Biochemist: The target is a bacterial HEPN domain-containing protein.

Target sequence: MAVAEALNQQGFIEDASSRIYYAMFYAAQALLKSENIEVGKHSAVESAVGYHFAKTGRIDPKYHRMFINARKLREIVDYDIQGEIIDRTAVLKIEDGREFVSVVKGIIKNLKESR

Starting minibinder sequence: MKEKKKEKKEKKKIKKRWKKLFEIRAEHFEFALELYEEVLELLIDTEEDNEEQIEELKEIFKEAKKDYNEFKETAKAIKK

Structural biologist: Every structure and every effect on binding here comes from computation, and none is measured.

Biochemist: What does p.Thr46Leu do, at the end of the binder's first helix?

Structural biologist: Thr46 only grazes target Ile108 and Lys112. The substitution is predicted to strengthen binding. Leucine settles against target Ala30 and Ser34, probably burying more nonpolar surface than threonine can. This variant becomes the reference.

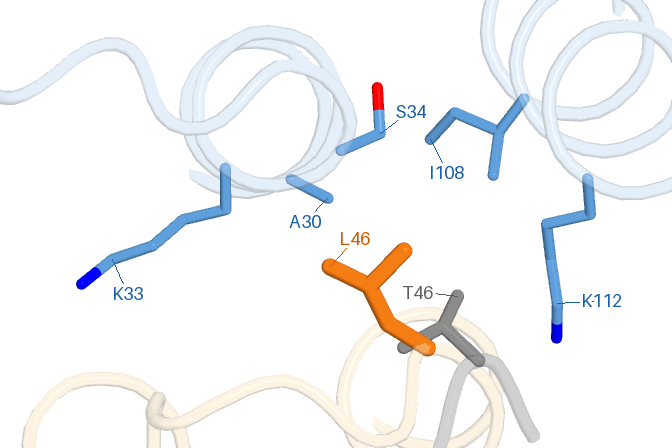
The p.Thr46Leu site, with the old side chain gray, the new one orange, and target Ala30, Lys33, Ser34, Ile108 and Lys112 blue. Only one of the repeated predictions is pictured each time, with dashes for its possible hydrogen bonds; the description keeps to bonds found in a majority of the models.

Biochemist: And p.Tyr36Phe, in the same helix?

Structural biologist: Tyr36 lies against target Arg19, Tyr22 and Ala23 and hydrogen-bonds to the Arg19 backbone. The modelled interaction gets weaker. Phenylalanine keeps the ring contacts but loses the hydrogen bond, suggesting that the hydroxyl matters. The tyrosine stays.

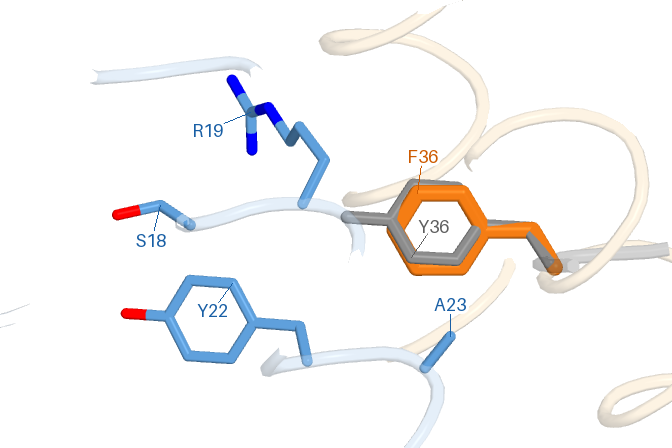
Binder p.Tyr36Phe with target Arg19, Tyr22 and Ala23.

Biochemist: What about p.Ile60Leu, in the second helix?

Structural biologist: Ile60 rests on target Tyr26. Predicted affinity is essentially unchanged. Leucine also reaches target Tyr22, but either isomer seems to serve beside these rings, so the reference stands.

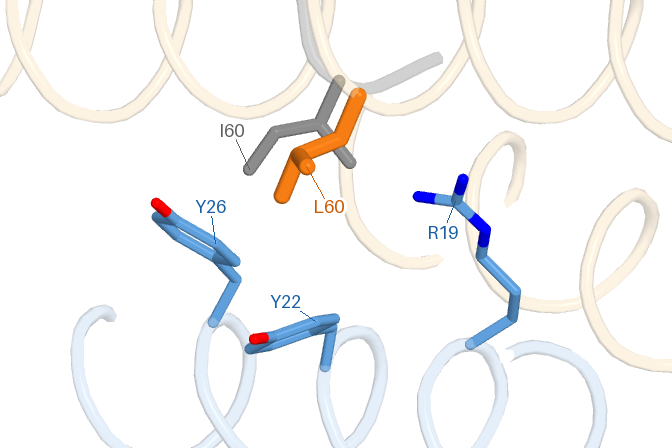
Binder p.Ile60Leu with target Arg19, Tyr22 and Tyr26.

Biochemist: How does p.Tyr36Ser fare?

Structural biologist: It replaces the tyrosine that meets target Arg19, Tyr22 and Ala23, and is computed to be unfavorable. Serine merely brushes Arg19 and Ala23 and makes no backbone hydrogen bond. A hydroxyl apparently needs the ring's reach to be useful here, so we keep Tyr36.

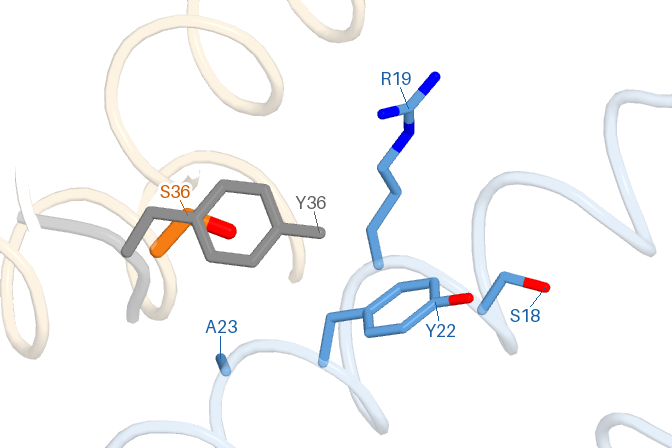
Binder p.Tyr36Ser with target Arg19, Tyr22 and Ala23.

Biochemist: Does p.Phe31Tyr, in the first helix, make a difference?

Structural biologist: Phe31 contacts target Ile20, Ile94, Gly97 and Arg98. The modelled interaction is about as strong as before. Tyrosine retains Ile94 and Arg98 and lets go of the others, and its hydroxyl finds no partner. The reference is unchanged.

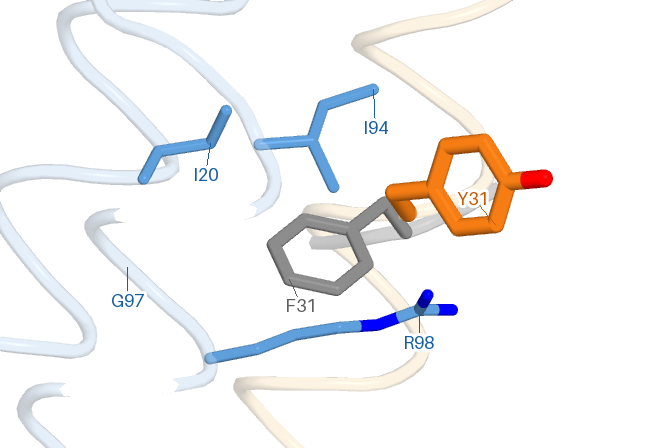
Binder p.Phe31Tyr with target Ile20, Ile94, Gly97 and Arg98.

Biochemist: What comes of p.His28Tyr + p.Asn50Ser?

Structural biologist: His28, in the first helix, touches target Ile20, Ala90 and Ile94 and hydrogen-bonds to the Leu92 backbone. Asn50, in the binder's loop, touches target Lys33. Predicted affinity is higher, making this the new reference. Tyr28 keeps the hydrogen bond and trades Ala90 for Ser17, while Ser50 still meets Lys33. Binder Arg25 gains a salt bridge to target Asp15. The larger ring may fill its site better, but the two substitutions cannot be judged separately.

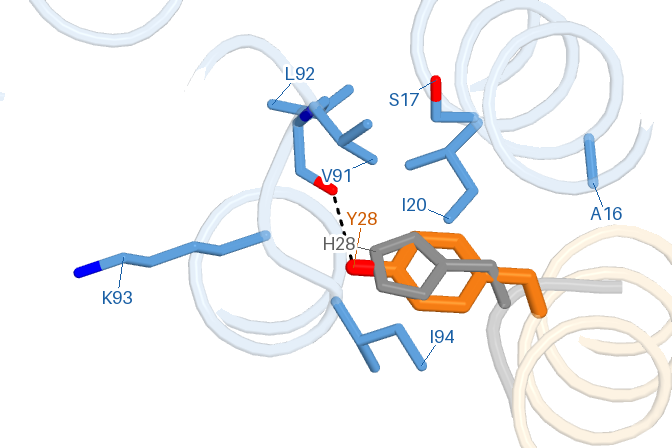
Binder p.His28Tyr with target Ser17, Ile20, Leu92 and Ile94.

Biochemist: Take p.Trp18Leu + p.Ile24Tyr + p.Tyr36Phe, all in the first helix.

Structural biologist: Trp18 and Ile24 have no consistent target contact in this reference, while Tyr36 bonds to the target's Arg19 backbone. The set is predicted to weaken binding and is dropped. Leu18 stays unengaged, Tyr24 reaches target Val91, and Phe36 again lacks the hydrogen bond. That loss could be enough, given how p.Tyr36Phe behaves alone.

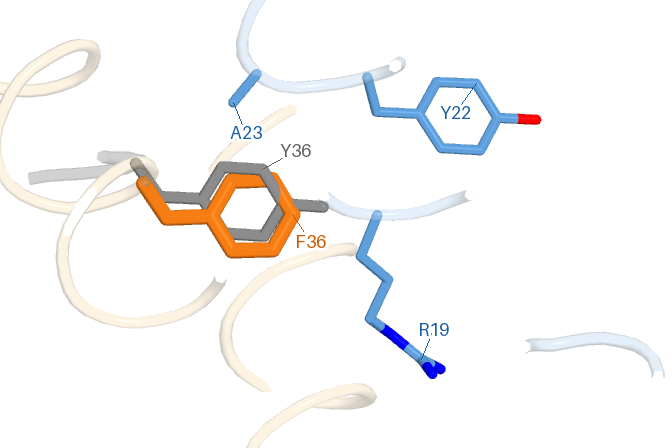
The p.Tyr36Phe substitution in this variant, with target Arg19, Tyr22 and Ala23.

Biochemist: And p.Leu35His + p.Glu48Asp + p.Ala64Val?

Structural biologist: Leu35, in the first helix, sits against target Ala23, Gly97 and Val101. Glu48, in the loop, meets target Lys33 and Ser34, and Ala64, in the second helix, meets target Arg19. The modelled interaction gets much weaker, so the reference holds. The binder shifts, with His35 touching only target Arg98, Asp48 disengaged and Val64 scarcely reaching Arg19. A polar ring on a nonpolar patch is a plausible cause, though not an isolated one.

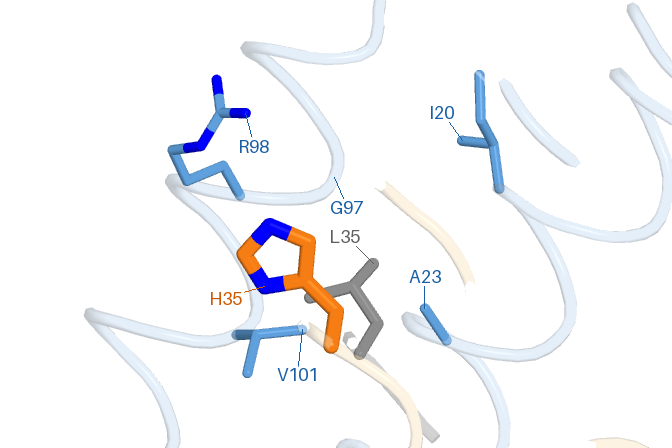
Binder p.Leu35His with target Ile20, Ala23, Gly97, Arg98 and Val101.

Biochemist: What happens with p.Trp18Val + p.Ile60Ala?

Structural biologist: Trp18 has no stable partner, and Ile60 leans on target Tyr26. Predicted affinity hardly moves. Neither smaller residue holds a target contact, which suggests that the Ile60 contact is dispensable. We stay with the reference.

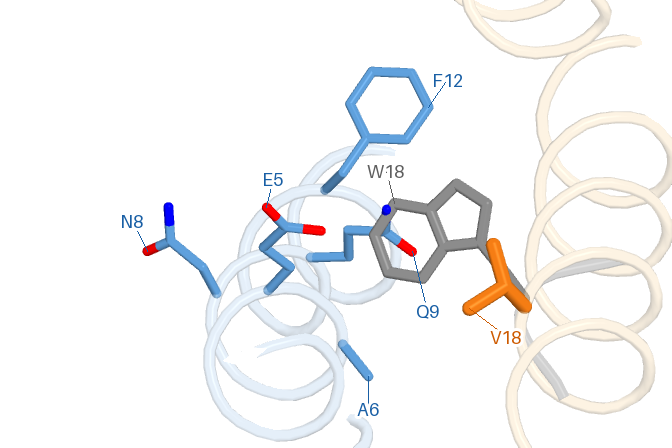
Binder p.Trp18Val with target Glu5, Asn8, Gln9 and Phe12.

Biochemist: How about p.Ile24Tyr + p.Glu56Leu?

Structural biologist: Ile24 makes no lasting contact, whereas Glu56, in the second helix, touches and hydrogen-bonds to target Tyr26. The pair is computed to be strongly unfavorable and is discarded. The binder has no reliable placement, so new contacts cannot be read. Leucine cannot make the glutamate's hydrogen bond, which may contribute.

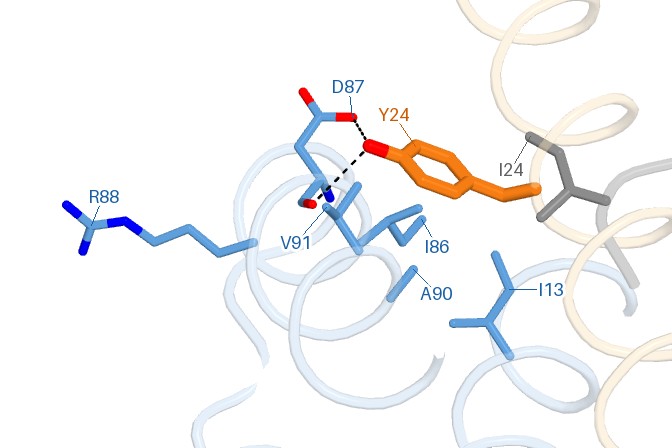
Binder p.Ile24Tyr with target Ile13, Ile86, Arg88 and Val91.

Biochemist: What of p.Trp18Met + p.Glu27Leu + p.Glu56Tyr?

Structural biologist: Trp18 is unengaged, Glu27 in the first helix touches target Ile94, and Glu56 bonds to target Tyr26. Predicted affinity is far lower, and the reference remains. Again the docking is uncertain. Replacing Glu56 is common to this variant and the previous one, a hint that it matters, but other substitutions accompany it each time.

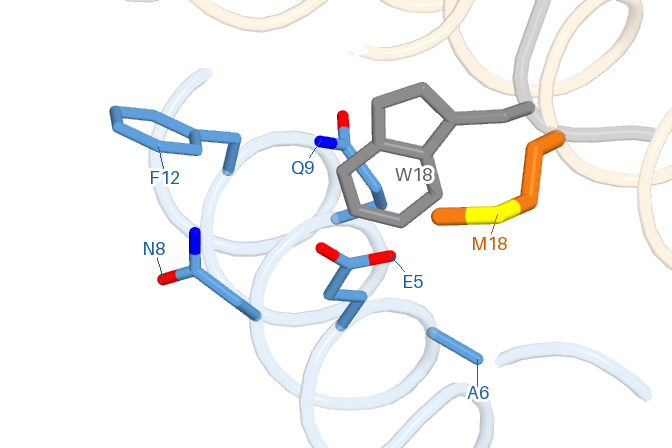
Binder p.Trp18Met with target Glu5, Asn8, Gln9 and Phe12.

Biochemist: Consider p.Tyr36His + p.Val39Trp + p.Phe71Val.

Structural biologist: Tyr36 bonds to the target's Arg19 backbone. Val39, a turn further on, nestles among target Tyr26, Ala27 and Val101, while Phe71 in the second helix has no steady partner. The combination is predicted to weaken binding greatly and is set aside. No dependable arrangement emerges. Tryptophan may be too large for the valine's space, and histidine too short for the tyrosine's bond.

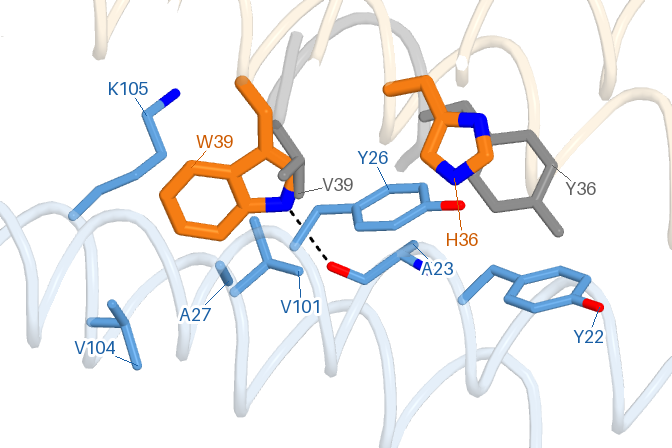
Binder p.Val39Trp + p.Tyr36His with target Tyr22, Ala23, Tyr26, Ala27 and Val101.

Biochemist: What does p.Glu38Phe + p.Glu48Leu give?

Structural biologist: Glu38, in the first helix, touches target Val101 and forms a salt bridge with Lys105. Glu48 lies by target Lys33 and Ser34. The modelled interaction gets far weaker, leaving the reference in place. The binder's position is unresolved, but removing negative charges beside target lysines, including that salt bridge, could be responsible.

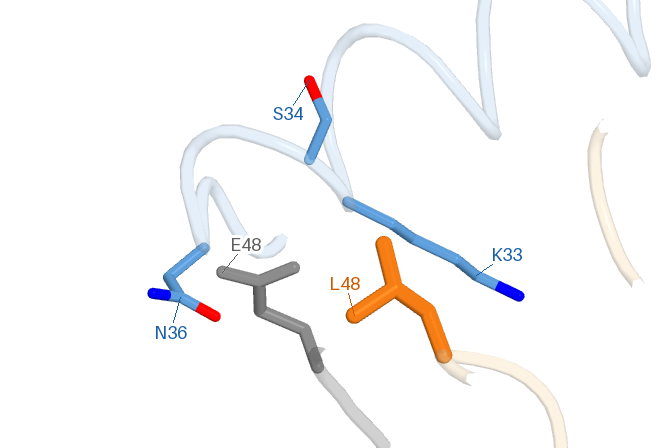
Binder p.Glu48Leu with target Lys33, Ser34 and Asn36.

Biochemist: And p.Phe31Val + p.Glu48Lys + p.Ile78Val?

Structural biologist: Phe31 now contacts target Ile20, Ile94 and Arg98, and Glu48 adjoins target Lys33 and Ser34. Ile78, late in the second helix, has no regular contact. The set is predicted to strengthen binding and becomes the reference. Val31 keeps the same partners with less bulk, Lys48 hydrogen-bonds to target Asn36 despite the like charge of nearby Arg115, and Val78 stays free. Binder Trp18 gains a hydrogen bond to target Glu5, and binder Leu21 and Phe22 reach target Phe12. The helix may seat better, though no single substitution can be credited. Position 48 evidently need not be acidic, which points more toward Glu38 in the previous variant.

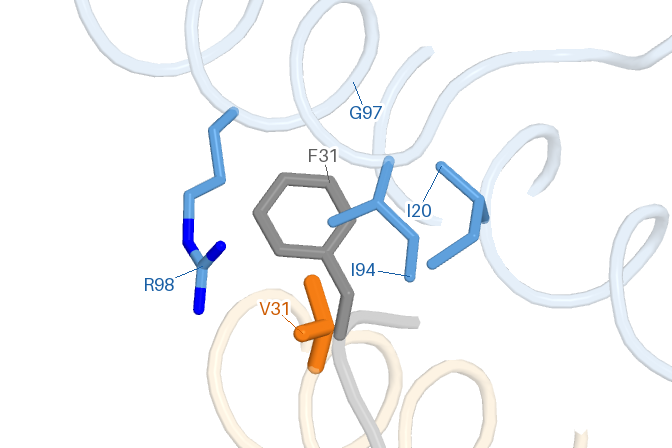
Binder p.Phe31Val with target Ile20, Ile94, Gly97 and Arg98.

Biochemist: What follows from p.Leu21Gln + p.Leu35Phe + p.Val39Tyr, along the first helix?

Structural biologist: Leu21 touches target Gln9, Phe12 and Ile13. Leu35 covers target Ile20, Ala23, Arg98 and Val101, and Val39 meets target Tyr26, Ala27 and Val101. This is computed to be highly unfavorable and is not kept. The binder cannot be placed with confidence. Aromatic rings at 35 and 39 may overfill the space next to the target's alanines.

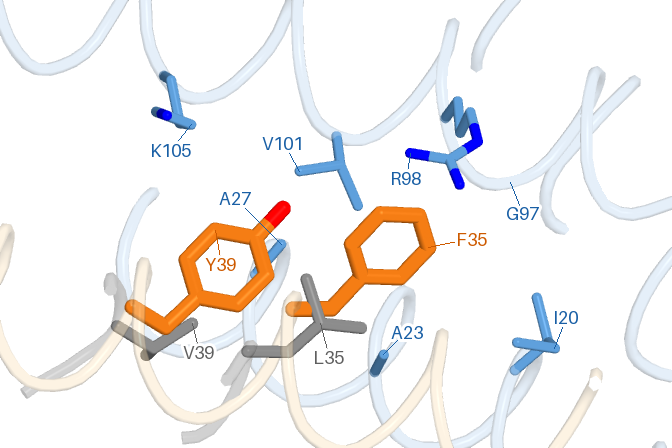
Binder p.Leu35Phe + p.Val39Tyr with target Ile20, Ala23, Ala27 and Val101.

Biochemist: What about p.Trp18Leu + p.Leu21Gln + p.Leu57Val?

Structural biologist: Trp18 now spans target Glu5, Asn8, Gln9 and Phe12, with Leu21 alongside on Gln9, Phe12 and Ile13. Leu57, in the second helix, touches target Tyr26. Predicted affinity is about the same, so the reference continues. Leu18 and Gln21 only skim the target, while Val57 keeps Tyr26. The lost contacts seem to count for little, and tolerance of Gln21 here casts more suspicion on the rings at 35 and 39.

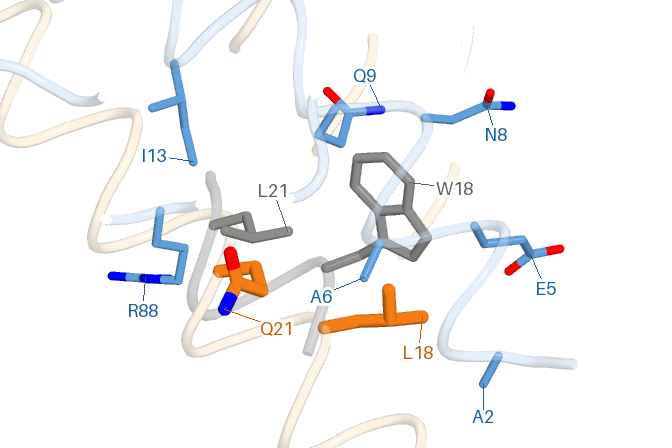
Binder p.Trp18Leu + p.Leu21Gln with target Glu5, Asn8, Gln9 and Ile13.

Biochemist: How does p.Phe22Tyr + p.Glu27Tyr + p.Asp67Phe compare?

Structural biologist: In the first helix, Phe22 touches target Phe12 and Glu27 touches target Ile94. Asp67, in the second, forms a salt bridge with target Arg19. The modelled interaction gets weaker, and we keep the reference. Tyr22 moves to target Gln9, Tyr27 adds a hydrogen bond to target Arg98, and Phe67 meets Phe12. These may not make up for the lost salt bridge, though the effects are entangled.

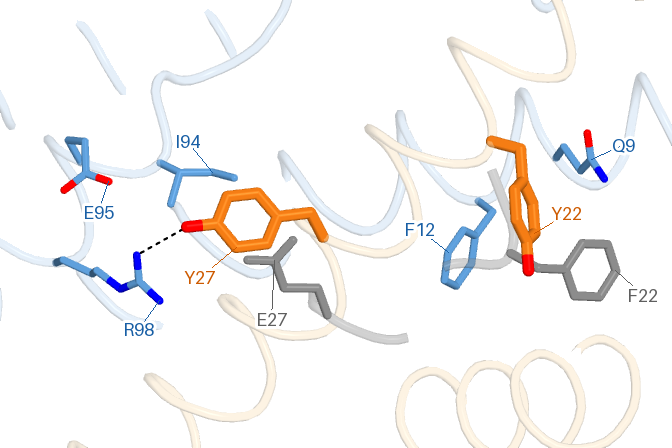
Binder p.Glu27Tyr + p.Phe22Tyr with target Gln9, Phe12, Ile94 and Arg98.

Biochemist: And p.Ile14Ala + p.Phe22Val + p.Ile60Lys?

Structural biologist: Ile14, early in the first helix, touches target Glu5, Phe22 touches target Phe12, and Ile60 lies against target Tyr22 and Tyr26. The set is computed to be roughly neutral and is not adopted. Ala14 and Val22 lose their contacts, apparently at little cost. Lys60 still meets both tyrosines, presumably through the hydrocarbon part of its side chain.

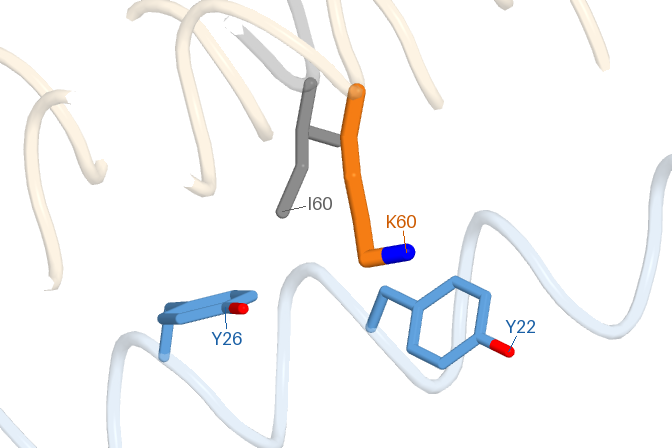
Binder p.Ile60Lys with target Tyr22 and Tyr26.

Biochemist: Which design is best overall?

Structural biologist: The one carrying p.His28Tyr + p.Phe31Val + p.Thr46Leu + p.Glu48Lys + p.Asn50Ser + p.Ile78Val. Its predicted affinity is far higher than the starting design's, and its interface is modelled with confidence.

Final sequence: MKEKKKEKKEKKKIKKRWKKLFEIRAEYFEVALELYEEVLELLIDLEKDSEEQIEELKEIFKEAKKDYNEFKETAKAVKK

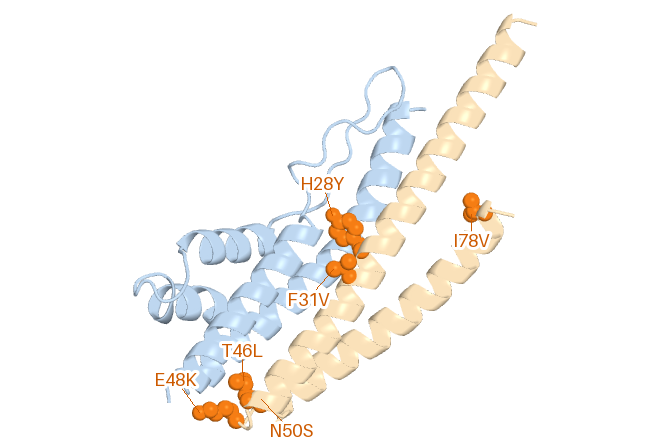
The whole final complex, with the target pale blue, the binder pale orange and side chains that differ from the start as orange spheres.

Biochemist: So what does this target want from a binder?

Structural biologist: The predictions favor an interface carried by the middle and end of the binder's first helix. The clearest preferences, each seen with single substitutions, are Tyr36, whose hydroxyl reaches the target's Arg19 backbone, and Leu46 against target Ala30 and Ser34. Combined substitutions suggest modest aliphatic side chains at binder positions 35 and 39, facing target Ala23, Ala27 and Val101. They also support Tyr28 by the target's Leu92 backbone, and show that valine suffices at 31.

Around that core, the predictions tentatively favor keeping binder Glu38, Glu56 and Asp67, paired with target Lys105, Tyr26 and Arg19 respectively. Binder positions 14, 18, 21, 22 and 60 look permissive. The things to avoid are replacing Tyr36, putting rings at 35 or 39, and exchanging those acidic residues for hydrophobic ones.